# Designing a nanobody against the transcriptional regulator Xre

The target is the HTH-type transcriptional regulator Xre from Moorella.

Target sequence: MVNFMRNEKMYQLRRERGLTQKKVAMAVGITQSAYAMIERGRRYPRKDTMKKLADFFGLTVDELFFDEN

Starting nanobody, numbered sequentially along the chain: EVQLLESGGGLVQPGGSLRLSCAASGFTFSAYGMSWVRQAPGKGPEWVSGILIFSGKAYYADSVKGRFTISRDNSKNTLYLQMNSLRAEDTAVYYCARVETFSELMSTDPKYRGQGTLVTVSS

All structures and outcomes below come from computation, not from measurement.

## Design 1

The binder receives F54→L and S103→K. F54 rests against target K9, L13 and L59, while S103 hydrogen-bonds to target D55. Here the replacements lower predicted binding, and the starting nanobody remains the current lead. No reliable pose emerges, so neither change can be singled out.

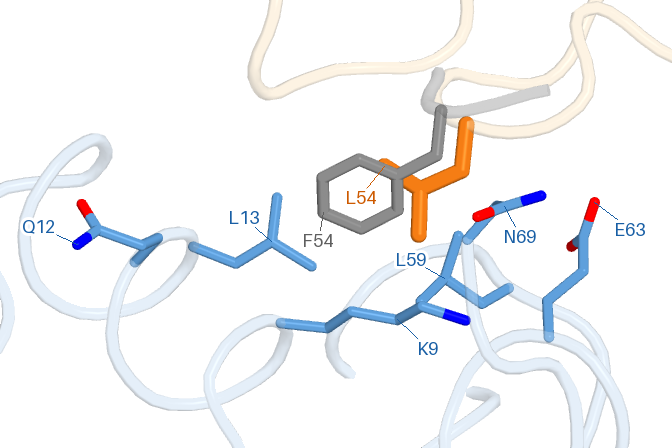
F54→L near target K9, L13 and L59, with the old side chain gray, the new one orange and target residues blue. Only one of the repeated predictions is pictured each time, with dashes for its possible hydrogen bonds; only those that persist from model to model count as bonds in the text.

## Design 2

The replacements are T28→S in CDR1 and L52→I in CDR2. T28 touches target E16 and hydrogen-bonds to its backbone; L52 only grazes target G58 and E63. According to the prediction, the pair makes the binder far better at holding the target, and this design becomes the current lead. S28 still touches E16 but now bonds to its side chain, and I52 settles against E63. Either adjustment could underlie the gain.

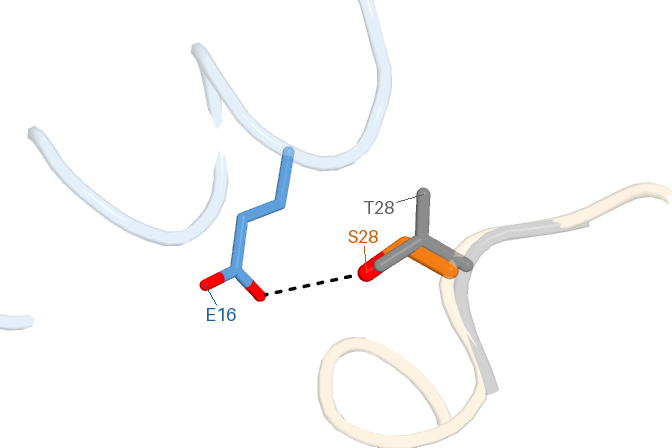
T28→S beside target E16.

## Design 3

A31→Y enlarges a residue whose backbone hydrogen-bonds to target R17, and F54→D replaces the ring lying on target K9, L13 and L59. Next to the current lead, this variant is predicted to bind far worse. Its placement is uncertain, but a carboxylate may be costly beside two leucines, and tyrosine may crowd position 31.

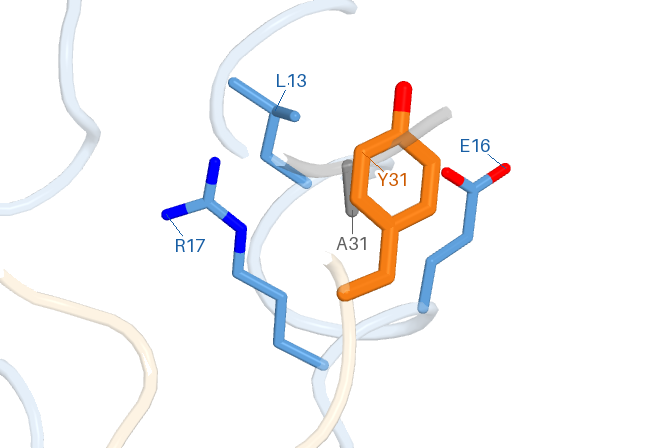
A31→Y near target L13, E16 and R17.

## Design 4

This design combines Y32→M, Y59→L and T101→L. Binder Y32 contacts target R17, binder Y59 brushes target T60, and T101 meets target D55. Here the replacements sharply lower predicted binding. M32 retains R17, L101 reaches both D55 and target F56, and the backbone of binder E100 gains a hydrogen bond to R17. Binder position 59 has no stable contact. These contacts do not readily explain the decline, although methionine may be a poor substitute for a ring against arginine.

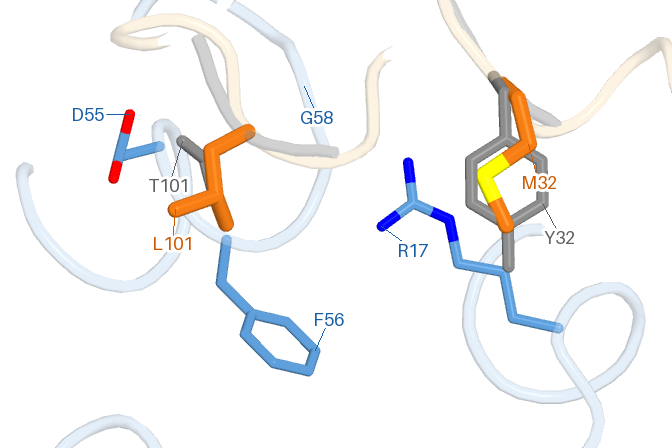
T101→L and Y32→M with target R17, D55 and F56.

## Design 5

T101→I and F102→S alter CDR3. T101 leans on target D55, while F102 bonds to D55 through its backbone and covers target G58, L59 and T60. According to the prediction, the pair leaves the binder much worse at holding the target. There is no dependable pose, though serine is plausibly too small and polar to cover that surface.

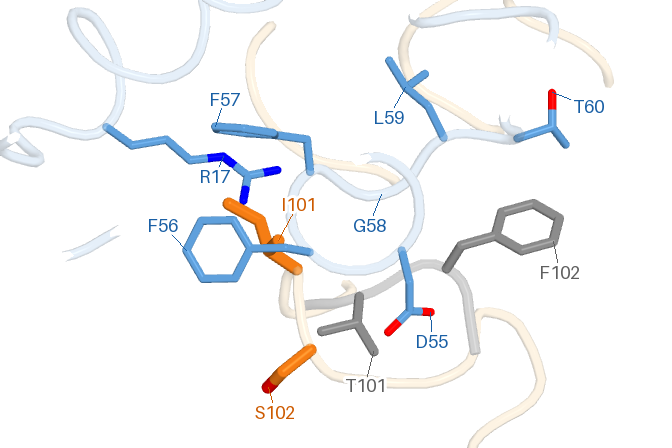
F102→S and T101→I, laid onto the earlier pose, near target D55, G58, L59 and T60.

## Design 6

F54→R and S103→R add positive charges. F54 contacts target K9, L13 and L59, and S103 hydrogen-bonds to target D55. Next to the current lead, the variant is expected to bind far worse. R54 forms a salt bridge with target E16, and R103 forms one with D55, but the original packing at 54 disappears, as does the bond from binder S55 to target E63. Exposed charge pairs probably cannot repay the lost hydrophobic contact.

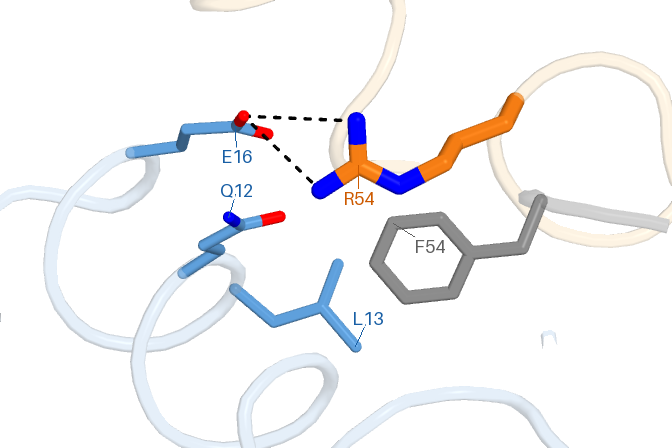
F54→R near target Q12, L13 and E16, with the old binder laid onto the new pose.

## Design 7

The replacements are Y32→D, I53→W and F54→Y. Y32 lies against target R17; I53 and F54 share target L13 and L59, with F54 also reaching K9. Here the combination greatly lowers predicted binding and yields no trustworthy pose. Losing the ring at 32 or overfilling the space around the leucines could be responsible.

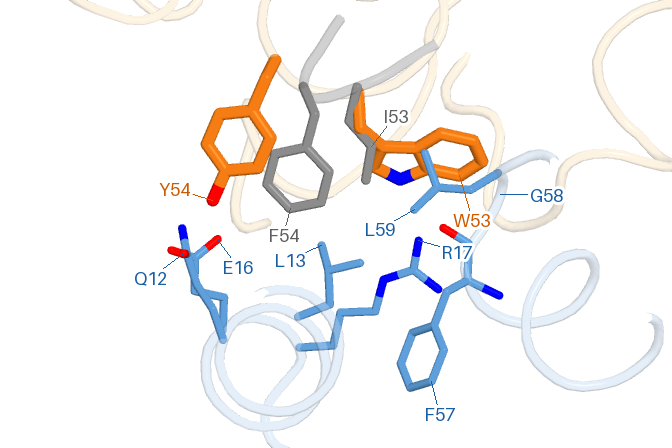
I53→W and F54→Y, laid onto the earlier pose, near target L13, F57 and L59.

## Design 8

S28→G removes the hydroxyl bonded to target E16, and F54→P exchanges the aromatic group on target K9, L13 and L59. According to the prediction, the binder becomes far worse at holding the target. The complex cannot be modelled with confidence. Glycine loosens a backbone and proline constrains it, so altered loop shapes may compound the loss of side-chain contacts.

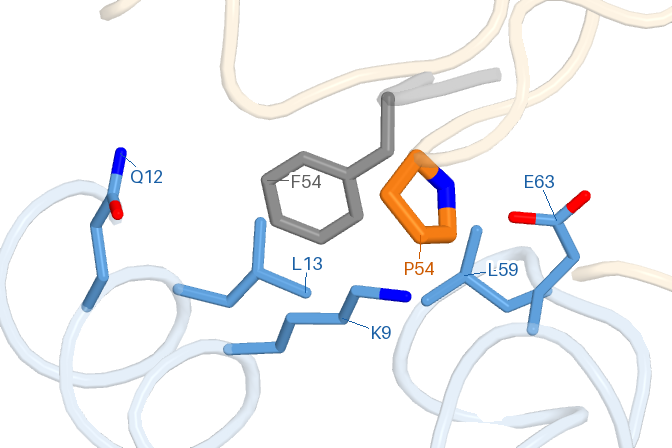
F54→P, laid onto the earlier pose, near target K9, L13 and L59.

## Design 9

This design carries I52→R, F54→Y and F102→L. I52 touches target E63, F54 meets target K9, L13 and L59, and F102 spans target G58 to T60. Next to the current lead, the variant is predicted to bind better, and all three replacements are carried forward.

R52 forms a salt bridge with E63 and hydrogen-bonds to the G58 backbone, while binder S55 loses its bond to E63. Y54 and L102 preserve their predecessors' contacts, including the backbone bonds from 102 to target D55. Arginine's reach and charge offer the likeliest explanation, though its effect is not isolated.

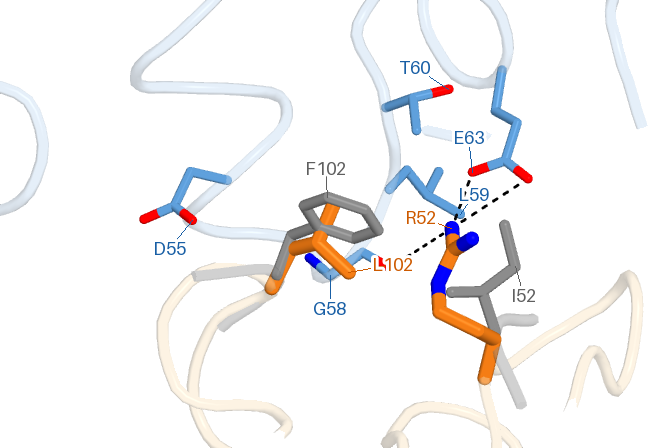
F102→L and I52→R with target D55, G58, T60 and E63.

## Design 10

R52→H replaces the arginine linking target G58 and E63, and S55→L replaces a serine now only skimming E63. Here the pair steeply lowers predicted binding. With no reliable pose, the cause is conjectural: histidine is shorter and mostly neutral, so it probably cannot maintain the salt bridge, and leucine offers a carboxylate no polar partner.

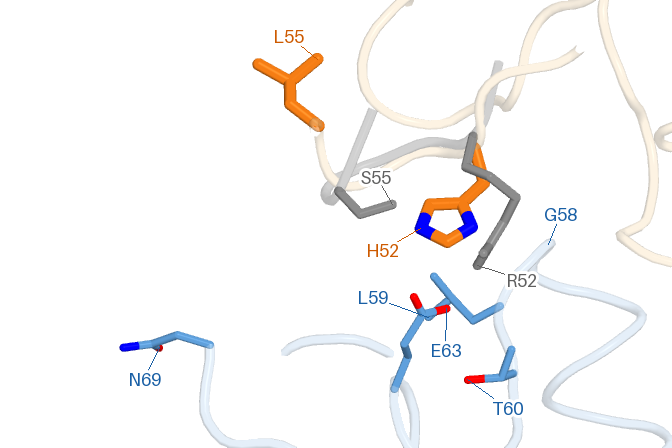
R52→H and S55→L near target G58 and E63.

## Design 11

The binder receives S30→P, L102→V and S103→D. S30 grazes target E16, L102 covers target G58 to T60, and both L102 and S103 hydrogen-bond to target D55. According to the prediction, these changes make the binder much worse at holding the target. Its position is unresolved. Aspartate may repel D55, although the shorter valine or rigid proline could also contribute.

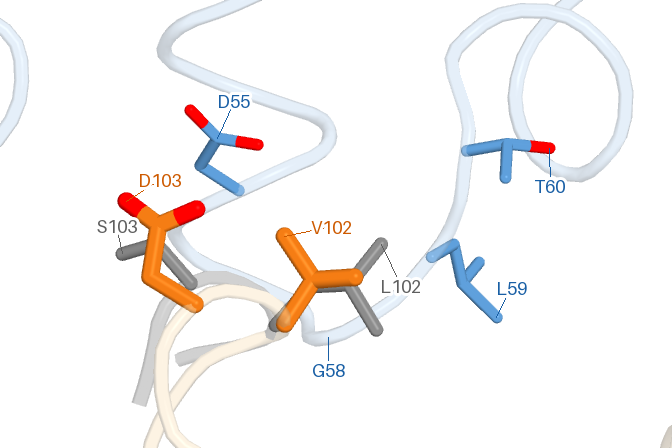
L102→V and S103→D near target D55, G58, L59 and T60.

## Design 12

S28→H and I53→Y introduce two rings. In the current lead, S28 rests on target E16, and I53 on target L13 and L59. Next to that lead, the variant is predicted to bind better, and both replacements are kept.

H28 stays against E16. Y53 retains both leucines, adds target G58 and hydrogen-bonds to the backbone of target F57. Its neighbour Y54 leaves L13, meets target E63 and bonds to target K9 and D67. Tyrosine at 53 seems to suit a hydrophobic patch with a polar rim, though H28 may share the credit.

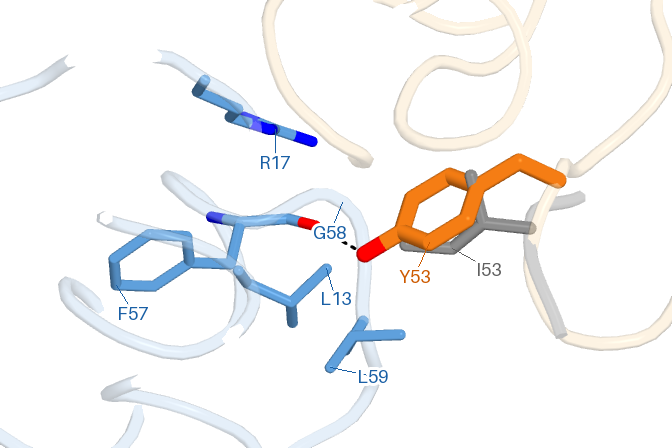
I53→Y among target L13, F57, G58 and L59.

## Design 13

The replacements are H28→N, E100→I and S103→Y. H28 contacts target E16, E100 lightly touches target R17 and F56, and S103 hydrogen-bonds to target D55. Here they greatly lower predicted binding. N28 bonds to the E16 backbone and the I100 backbone bonds to R17, but Y103 merely rests on D55. Binder Y53, Y54 and L102 also lose interactions with target G58, D67 and L59, respectively. Losing the D55 bonds at 103 may loosen the wider interface.

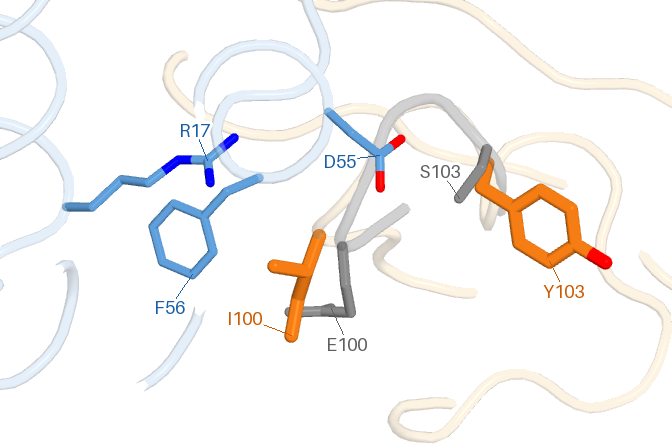
E100→I and S103→Y with target R17, D55 and F56.

## Design 14

R52→K changes the partner of target G58 and E63, while T101→D changes a residue now lying against target D55 and F56. According to the prediction, the pair makes the binder far worse at holding the target. No pose is well supported. Lysine keeps the charge but may not bridge both partners, and D101 may repel D55.

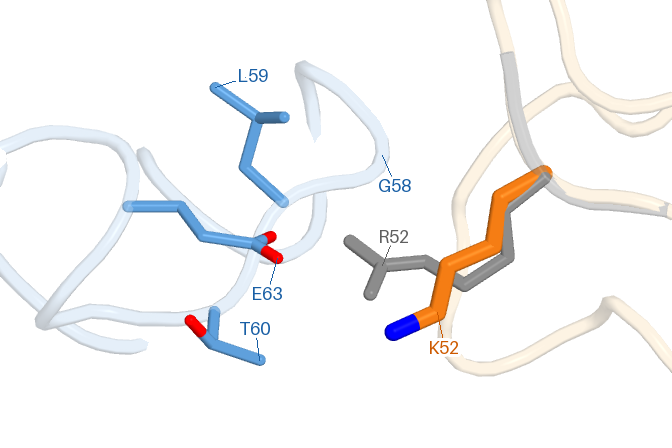
R52→K, laid onto the earlier pose, near target G58 and E63.

## Design 15

This design combines R52→L, Y53→I and E104→A. R52 engages target G58 and E63, Y53 covers target L13, G58 and L59 and bonds to F57, and E104 has no lasting target contact. Next to the current lead, the variant is expected to bind far worse. L52 scarcely reaches the target, I53 keeps only the leucines, and A104 remains uninvolved. Binder Y54 also loses target D67, and L102 loses target L59. The missing polar links from CDR2 probably account for the decline.

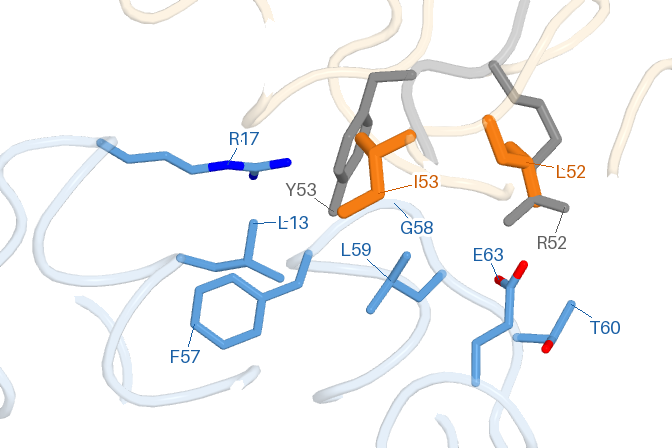
Y53→I and R52→L near target L13, F57, G58 and E63.

## Design 16

Y32→V shortens the residue against target R17. L102→I reshapes the one covering target G58 to T60 and bonding to target D55. Here the pair sharply lowers predicted binding. I102 keeps the same contacts and the backbone of binder E100 gains a bond to R17, but V32 hardly reaches that arginine. Loss of the ring is the more evident explanation, though isoleucine's branching may also matter.

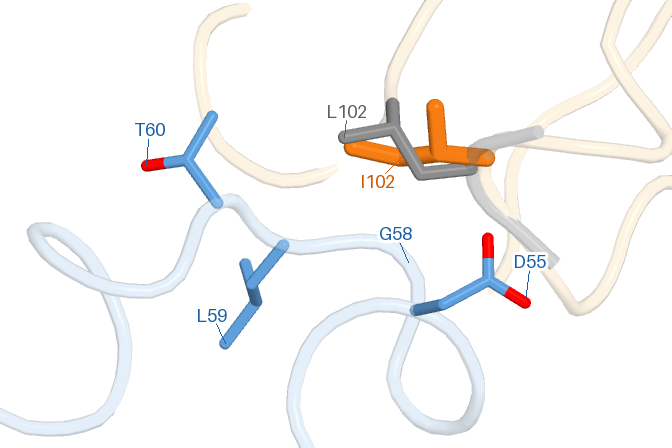
L102→I beside target D55, G58, L59 and T60.

## What the target asks of a binder

Design 12 is the best overall, with a confidently modelled interface and far better predicted binding than the starting nanobody. Its net replacements are T28→H, L52→R, I53→Y, F54→Y and F102→L.

Final sequence: EVQLLESGGGLVQPGGSLRLSCAASGFHFSAYGMSWVRQAPGKGPEWVSGIRYYSGKAYYADSVKGRFTISRDNSKNTLYLQMNSLRAEDTAVYYCARVETLSELMSTDPKYRGQGTLVTVSS

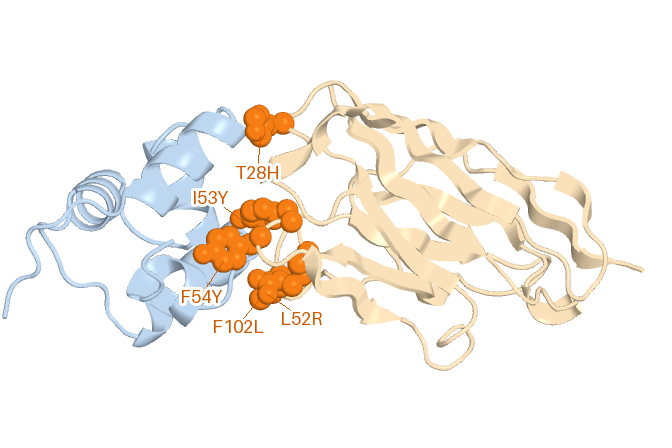
The final complex, with the target pale blue, the binder pale orange and side chains that differ from the start as orange spheres.

Because every design changes several residues, preferences at single positions are inferences. In CDR2, the predictions favor arginine at 52 to link target E63 and G58, and tyrosines at 53 and 54 to cover the region around target L13 and L59 while hydrogen-bonding at its edges. In CDR3, they favor threonine at 101, leucine or phenylalanine at 102 over target G58 to T60, and serine at 103 bonded to target D55. In CDR1, they favor tyrosine at 32 against target R17, with histidine or serine at 28 beside target E16.

The predictions argue against nonaromatic residues at 54, shorter side chains at 32 or 52, small or β-branched residues at 102, and charged or bulky replacements at 101 and 103. They favor new polar bonds where the hydrophobic packing is largely preserved.